The starting design is an antibody Fv modelled against a helix and the neighbouring loops and strands of its target, the UPF0102 protein ID47_10260 from Alphaproteobacteria.

Target sequence: MKWTSYTKGLAAEYLASLFLLFKGYIPQARRYKTPWGEIDLIVKRGKTLVFVEVKKRKYLNCGLEAITAKQRKRIEKAGQVYLGSVNIDFNTVRFDVVIATPKRFYHLKDAWRTV

Starting design: VH: DVQLQESGPSLVKPSQTLSLTCSVTGDSVRISMWSWIRKFPGNRLEYMGYVSTSRFKFYNPSLKSRISITRDTSKNQYYLDLNSVTTEDTATYYCANNALDYWGQGTLVTVSA VL: DIVLTQSPATLSVTPGNSVSLSCRASQSIMDYLHWYQQKSHESPRLLIKAASERASGIPSRFSGSGSGTDFTLSINSVETEDFGMYFCQQSASSNKTFGGGTKLEIK

Computed backbone of the complex, before any changes:
Amino acid sequence: MKWTSYTKGLAAEYLASLFLLFKGYIPQARRYKTPWGEIDLIVKRGKTLVFVEVKKRKYLNCGLEAITAKQRKRIEKAGQVYLGSVNIDFNTVRFDVVIATPKRFYHLKDAWRTV
Amino acid sequence: DVQLQESGPSLVKPSQTLSLTCSVTGDSVRISMWSWIRKFPGNRLEYMGYVSTSRFKFYNPSLKSRISITRDTSKNQYYLDLNSVTTEDTATYYCANNALDYWGQGTLVTVSA
Amino acid sequence: DIVLTQSPATLSVTPGNSVSLSCRASQSIMDYLHWYQQKSHESPRLLIKAASERASGIPSRFSGSGSGTDFTLSINSVETEDFGMYFCQQSASSNKTFGGGTKLEIK
Repeated sequence: MKWTSYTKGLAAEYLASLFLLFKGYIPQARRYKTPWGEIDLIVKRGKTLVFVEVKKRKYLNCGLEAITAKQRKRIEKAGQVYLGSVNIDFNTVRFDVVIATPKRFYHLKDAWRTV
Repeated sequence: DVQLQESGPSLVKPSQTLSLTCSVTGDSVRISMWSWIRKFPGNRLEYMGYVSTSRFKFYNPSLKSRISITRDTSKNQYYLDLNSVTTEDTATYYCANNALDYWGQGTLVTVSA
Repeated sequence: DIVLTQSPATLSVTPGNSVSLSCRASQSIMDYLHWYQQKSHESPRLLIKAASERASGIPSRFSGSGSGTDFTLSINSVETEDFGMYFCQQSASSNKTFGGGTKLEIK
């Protein structure tokens, strides 16, 4: 089956959400839009709320590139908009990266910390 | 249902610290985010900030680090401290939940010599 | 800061007539716009969230519309209990802001 680049991006994010679901992370939102941009996945396990960036890469080491300070701030601002929009029980917020390669998914927990 | 109630002094002298307490029932201040808002004479509302268990926090820049919002989970309360008040800080102060759909009754604080 | 400009400042209406209140944002806030009612000596009451979603217990005569920068609160067939202040509020940033308010009063 041949996909457009948009369709291929959607498939990777959907499969990443299934991958996380089998690890006990319950989907809260996918492609959550804010004025600061889009959050790929928002998932929750227990009272840990996780904002997830999905990277599609050929090799794992291509996906380990640092997320820029501007990109981190964008995702953090978008996450604050989400938190201000929902009444959800949480006591921990985490920022994770999922790297989708042809062989498997890699889950990088707590990929960066806010200031 | 969540209930919030403000308490504290109704009169504060200039240059002092305004300190208010919000008592919460029906939910835990240990979880989520908890806000303070004020309404000035003339009906202008100002969001002051929130306290959170997460790494996220926010204080309104207009308050220039005069503000501190803290909590005590053993008492299920959270607090507003506003330093170095002036008469321009005279307002009705409200506590509210994260989504601002549950508000306390409000407490009028007058800053006057 | 995201500035919300409400108009008119005062709106006089005879009960039974319909009104529309305007809120304009200084930049796009998508649908992160909420409407509140505040009567004298009361706390603000959430009416509409996310531009168009009625909050629990709000009568169907209240409705909201708009996205981006232009938003409208409509009250169909105003009732005497509807008089008071109406505020819009944005949650598109951590620095939440309110509009200056529209006073709805009896004509």

Residues are numbered sequentially along each chain, not by an antibody scheme. Heavy-chain F56 lies among target F51, E76, G79, Q80, L83 and F95, while heavy-chain CDR-H1 and CDR-H3 meet the target loop from V86 to F90. Light-chain M30 and Y32 rest against the target around T34 and P35, and CDR-L3 reaches target W36 and Q80.

All structures and outcomes here come from computation, not experiment. Each round tries one substitution on the incumbent, the best design so far.

Would one expect heavy-chain Y to E at position 50 to bind less well than the starting design? Yes, far weaker binding is anticipated. The CDR-H2 tyrosine only grazes target Q80, yet with glutamate the complex cannot be placed with confidence. The ring may support the surrounding binding loops, though so light a contact does not explain the loss.

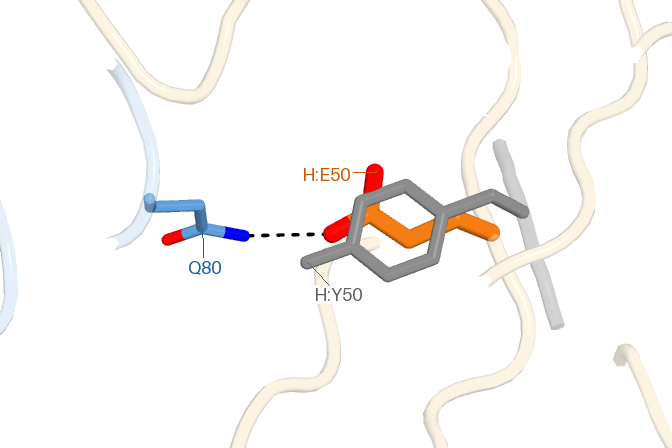
Heavy-chain Y to E at position 50 is shown near target Q80, with the old side chain gray, the new one orange and target residues blue. Dashes in these pictures mark polar contacts in a single prediction; a bond that most other predictions lack is treated as absent in the text.

What happens to binding with light-chain S to P at position 94? It probably improves. This CDR-L3 serine hydrogen-bonds to target Q80, whereas proline packs against both K77 and Q80 on the helix. Light-chain A92 also gains contact with target P35, and heavy-chain M33 with F90, although heavy-chain R55 loses a hydrogen bond. Proline may help by stiffening the loop and offering a nonpolar surface. This variant becomes the incumbent.

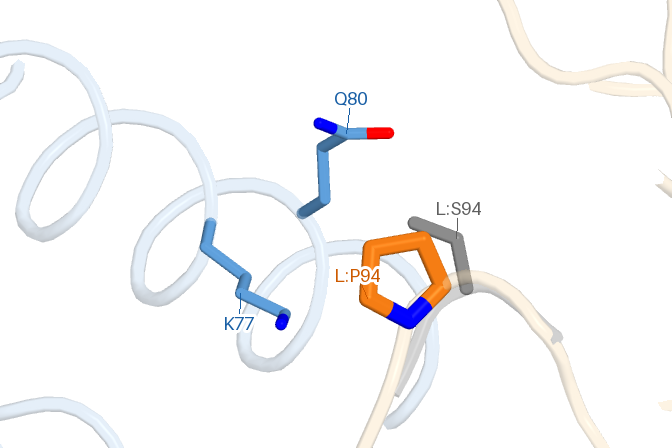
Light-chain S to P at position 94 is shown with target K77 and Q80.

Does heavy-chain D to T at position 101 damage binding? It does not; predicted binding is stable. Both residues hydrogen-bond from CDR-H3 to target N87, which suggests that this contact needs no negative charge. The incumbent keeps its aspartate.

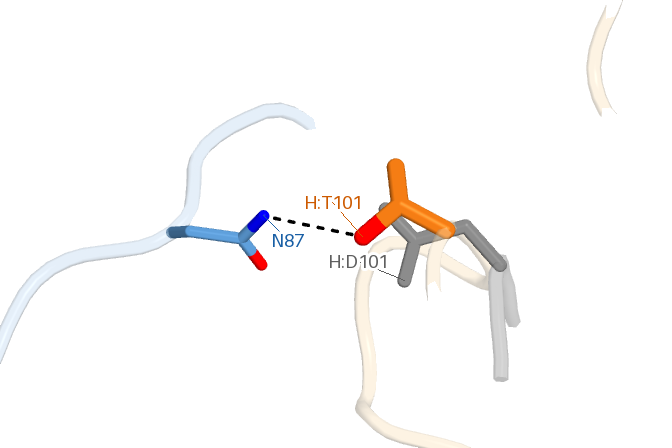
Heavy-chain D to T at position 101 is shown with target N87.

If the design carried light-chain Y to W at position 32, would binding get stronger? No, it is predicted to weaken greatly. The CDR-L1 tyrosine packs against target Y32, T34, P35 and V81, and hydrogen-bonds to target Y32 and the K33 backbone. Tryptophan leaves no reliable model of the complex, perhaps because its double ring is too large for this niche. It is discarded.

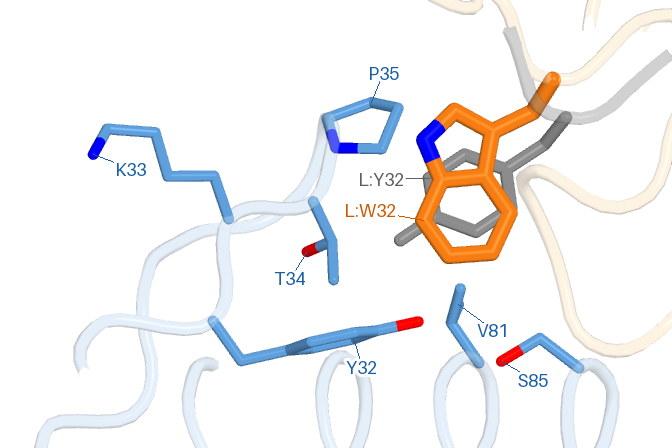
Light-chain Y to W at position 32 is shown with target Y32, K33, T34, P35, V81 and S85.

Should light-chain Q to V at position 27 be avoided? Not necessarily; it is predicted to be neutral. The glutamine in CDR-L1 just brushes target W36, and valine makes no lasting contact, so the position appears peripheral. The incumbent stands.

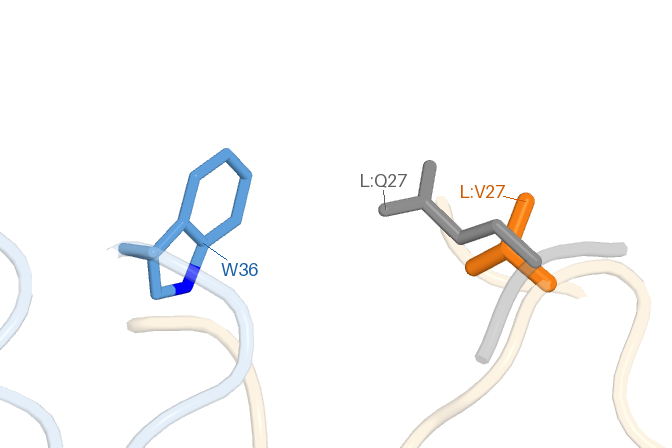
Light-chain Q to V at position 27 is shown near target W36.

Would one anticipate weaker binding from heavy-chain S to T at position 54? No, comparable binding is expected. The CDR-H2 serine packs against target V93, and threonine, with its extra methyl group, also reaches F90 and T92. The wider contact brings no evident advantage, and serine stays.

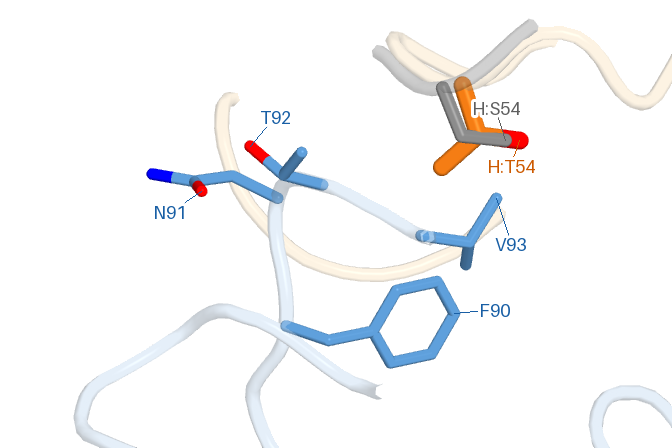
Heavy-chain S to T at position 54 is shown with target F90, N91, T92 and V93.

How does binding respond to heavy-chain N to Q at position 98? It probably improves. The CDR-H3 asparagine hydrogen-bonds to the backbone of target L83 and V86, where the helix gives way to a loop. Glutamine keeps those bonds and also packs against both residues, so its extra methylene seems to fill the space better. Nearby, heavy-chain S32 exchanges its bond to target I88 for bonds to D89 and F90, and heavy-chain D27 no longer sits close to the like charge of D89. Glutamine joins proline in the incumbent.

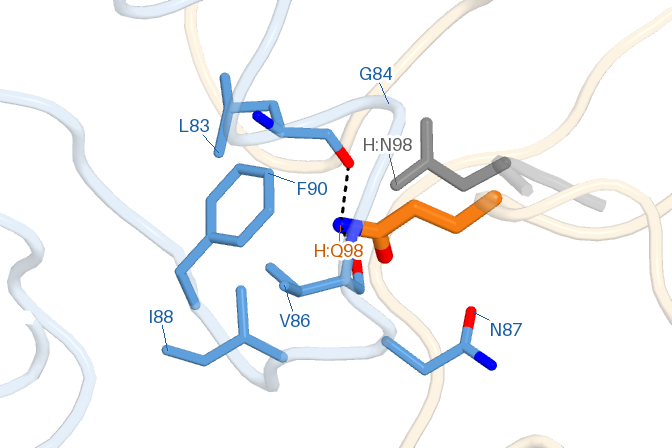
Heavy-chain N to Q at position 98 is shown with target L83, G84, V86, N87, I88 and F90.

Is light-chain Y to N at position 32 harmful? It is; predicted binding suffers badly. Tyrosine's packing against target Y32, T34, P35 and V81 disappears along with its hydrogen bonds, and asparagine finds no stable partner. A small polar group apparently cannot fill the niche. Taken with the tryptophan result, this points to a need for the right size and shape, and the incumbent is unchanged.

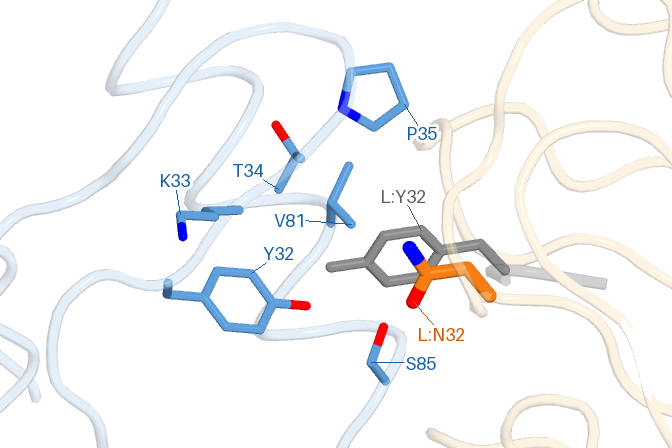
Light-chain Y to N at position 32 is shown with target Y32, K33, T34, P35, V81 and S85.

Would heavy-chain F to Y at position 58 strengthen binding? No, predicted binding stays about the same. This CDR-H2 phenylalanine makes only glancing contact with target Q80, and tyrosine makes none that persists. The added hydroxyl seems to have nothing to grip, and it is not carried forward.

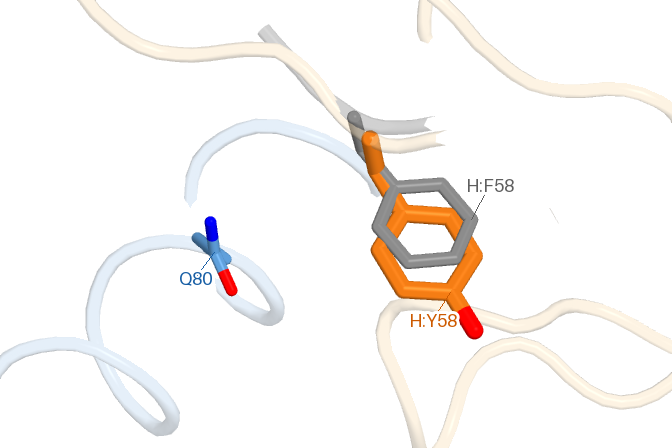
Heavy-chain F to Y at position 58 is shown near target Q80.

Is light-chain K to T at position 96 one to avoid? Yes, predicted binding drops. Lysine extends from CDR-L3 to pack against target G84 and hydrogen-bond to its backbone, while threonine loses touch with the target. Carbonyls at the end of a helix are good partners for an amino group, and threonine is probably too short to reach. Lysine is retained.

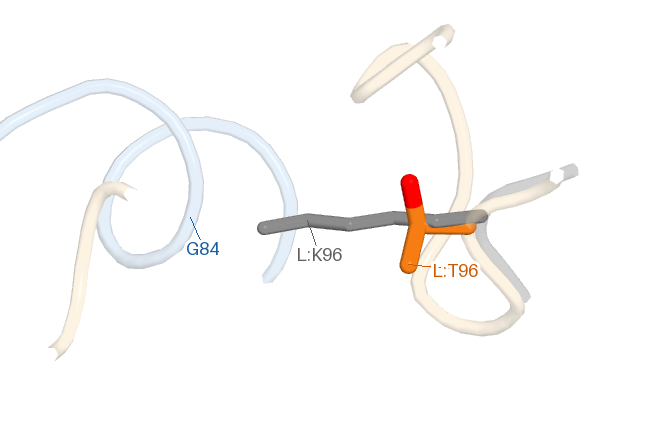
Light-chain K to T at position 96 is shown with target G84.

Would one expect light-chain S to I at position 93 to bind less well than the incumbent? Yes, weaker binding is anticipated. Both residues pack against target W36, but with isoleucine the neighbouring light-chain P94 loses contact with target K77, and heavy-chain R55 comes near the like charge of target R113. The larger side chain may push CDR-L3 out of position, so serine remains.

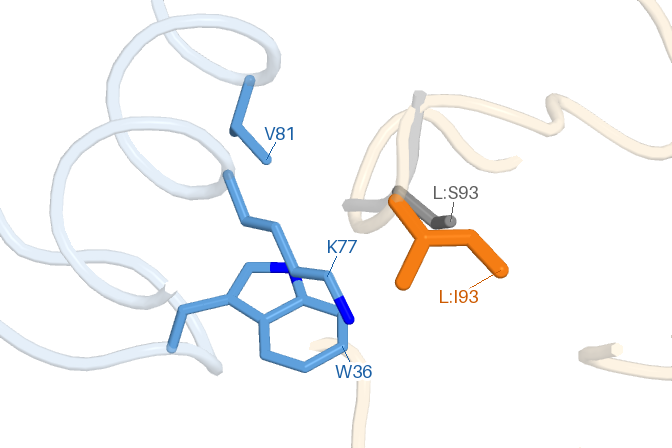
Light-chain S to I at position 93 is shown with target W36, K77 and V81.

What does heavy-chain T to L at position 53 do to binding? Binding probably stays level. In the incumbent, this CDR-H2 threonine hydrogen-bonds to the backbone of target F90. Leucine packs against N91 instead, and heavy-chain M33 makes contact with F90. Packing may roughly compensate for the lost bond, and the substitution is not adopted.

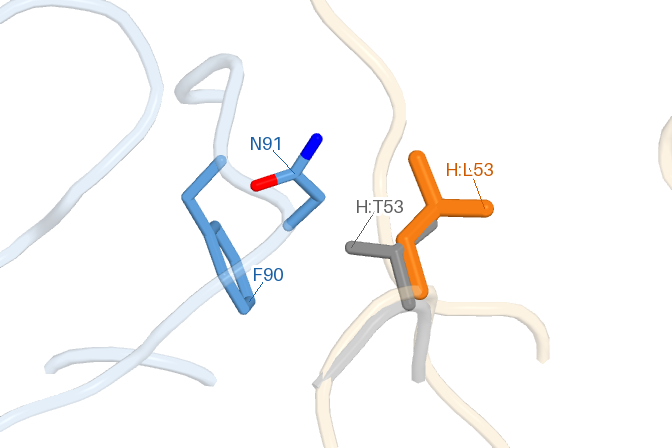
Heavy-chain T to L at position 53 is shown with target F90 and N91.

Does light-chain Y to F at position 32 hurt binding? It does not; predicted binding improves. Removing the hydroxyl costs the hydrogen bonds to target Y32 and K33, but the ring still packs against Y32, T34, P35 and V81, and now S85 too. Contacts also shift in CDR-H1, where heavy-chain I31 gains packing and heavy-chain S32 loses hydrogen bonds. With tryptophan and asparagine both faring poorly, the likely requirement is a single six-membered ring, which may settle in better without a polar tip. Phenylalanine enters the incumbent.

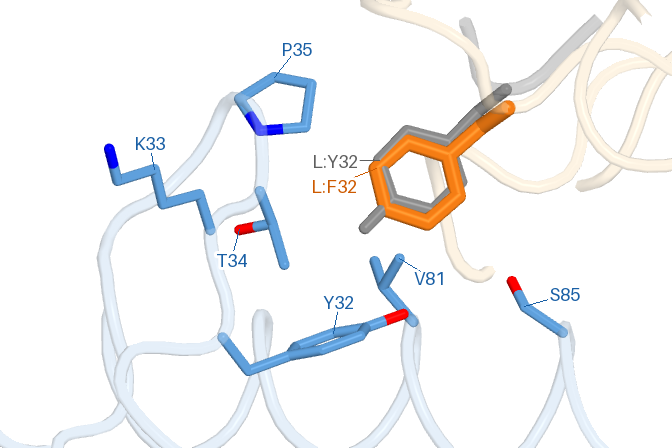
Light-chain Y to F at position 32 is shown with target Y32, K33, T34, P35, V81 and S85.

With heavy-chain Y to W at position 50, would binding get stronger? No, it is predicted to become far weaker. By now the tyrosine hydrogen-bonds to target Q80. Tryptophan loses that bond and only skims L83, while CDR-H1 gives up contacts with target K47 and I88. Since glutamate also fared badly, the site seems to need tyrosine's particular shape and reach, and it stays.

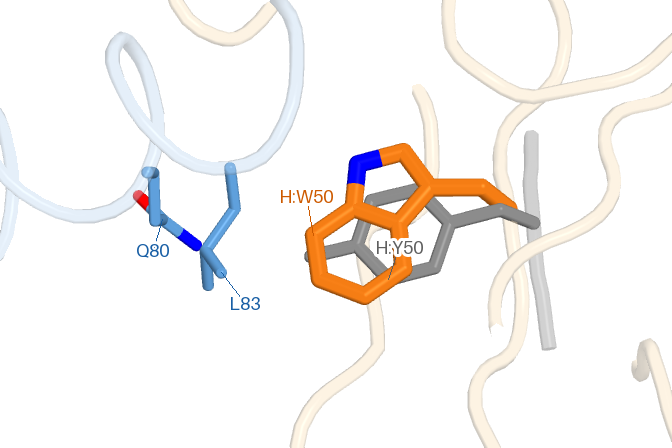
Heavy-chain Y to W at position 50 is shown with target Q80 and L83.

Should one steer clear of heavy-chain S to K at position 32? Not necessarily; the prediction is neutral. The CDR-H1 serine hydrogen-bonds to the backbone of target I88 and packs against F90. Lysine packs against I88 and D89 and forms a salt bridge with D89, and the backbone-to-backbone bond with F90 survives. However, heavy-chain Q98 loses its contacts with target N87 and I88, which may offset the new charge pair. The incumbent holds.

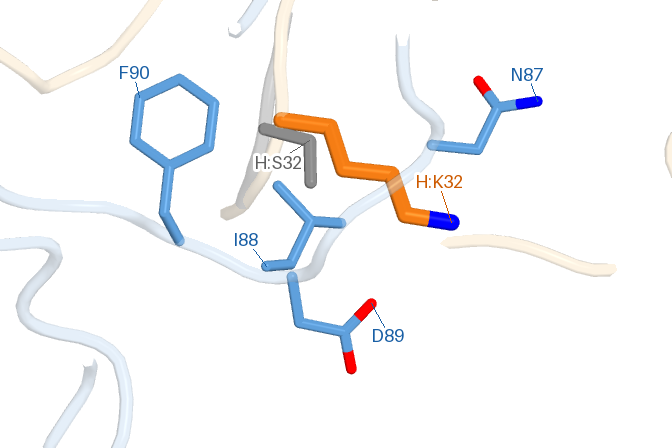
Heavy-chain S to K at position 32 is shown with target N87, I88, D89 and F90.

Would one anticipate poorer binding from heavy-chain Q to L at position 98? Yes, much weaker binding is expected. In the incumbent, glutamine hydrogen-bonds to the backbone of target L83, V86 and I88 and packs against V86 and N87. Leucine only packs against L83 and G84. Asparagine and glutamine both offer an amide to this stretch of backbone, whereas leucine presumably covers its polar groups without satisfying them. Glutamine is kept.

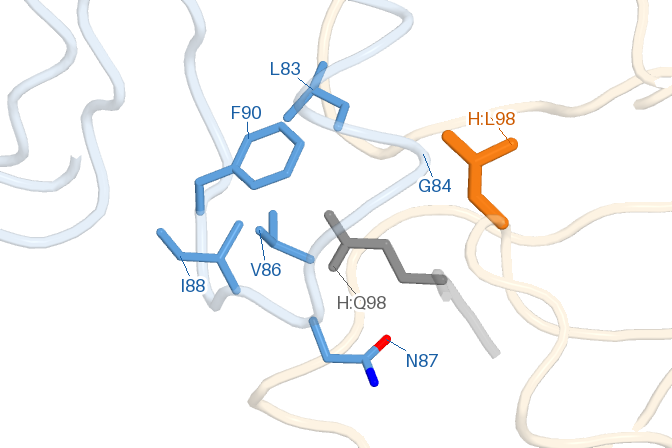
Heavy-chain Q to L at position 98 is shown with target L83, G84, V86, N87, I88 and F90.

What happens to binding with light-chain S to L at position 93? It probably deteriorates. Serine here lightly touches target W36 and V81. Leucine packs against W36, but light-chain A92 loses contact with target P35, and light-chain P94 with K77. As with isoleucine, bulk seems to unseat the neighbouring residues, and the substitution is dropped.

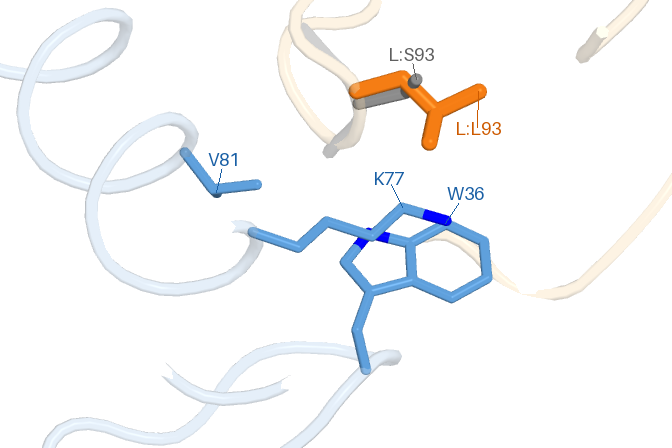
Light-chain S to L at position 93 is shown with target W36, K77 and V81.

The best design overall carries light-chain S to P at position 94, heavy-chain N to Q at position 98 and light-chain Y to F at position 32. It is predicted to bind far better than the starting design, with a confidently modelled interface.

Final design: VH: DVQLQESGPSLVKPSQTLSLTCSVTGDSVRISMWSWIRKFPGNRLEYMGYVSTSRFKFYNPSLKSRISITRDTSKNQYYLDLNSVTTEDTATYYCANQALDYWGQGTLVTVSA VL: DIVLTQSPATLSVTPGNSVSLSCRASQSIMDFLHWYQQKSHESPRLLIKAASERASGIPSRFSGSGSGTDFTLSINSVETEDFGMYFCQQSASPNKTFGGGTKLEIK

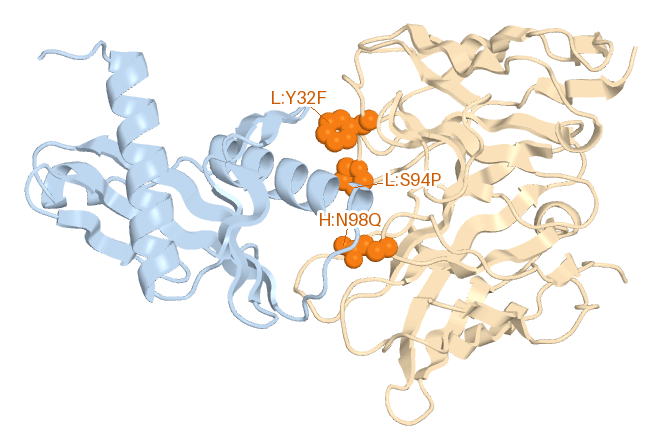
The whole final complex is shown with the target pale blue, the binder pale orange and the side chains that differ from the start as orange spheres.

What does this target want from a binder? The predictions favor a phenyl ring at light-chain position 32, fitted among target Y32, T34, P35, V81 and S85. At the end of the target helix they favor long side chains that can hydrogen-bond to backbone: glutamine at heavy-chain 98 for L83, V86 and I88, and lysine at light-chain 96 for G84. Along the helix they favor proline at light-chain 94 against K77 and Q80, a small serine beside it at 93, and tyrosine at heavy-chain 50 facing Q80. Heavy-chain F56 also packs broadly against the helix and nearby strands, though no round tests it.

The predictions disfavor tryptophan or asparagine at light-chain 32, glutamate or tryptophan at heavy-chain 50, leucine at heavy-chain 98, threonine at light-chain 96 and bulky aliphatic residues at light-chain 93. Heavy-chain 32, 53, 54, 58 and 101 and light-chain 27 each tolerate the substitution tried, but extra packing or a new salt bridge at such positions brings no predicted gain.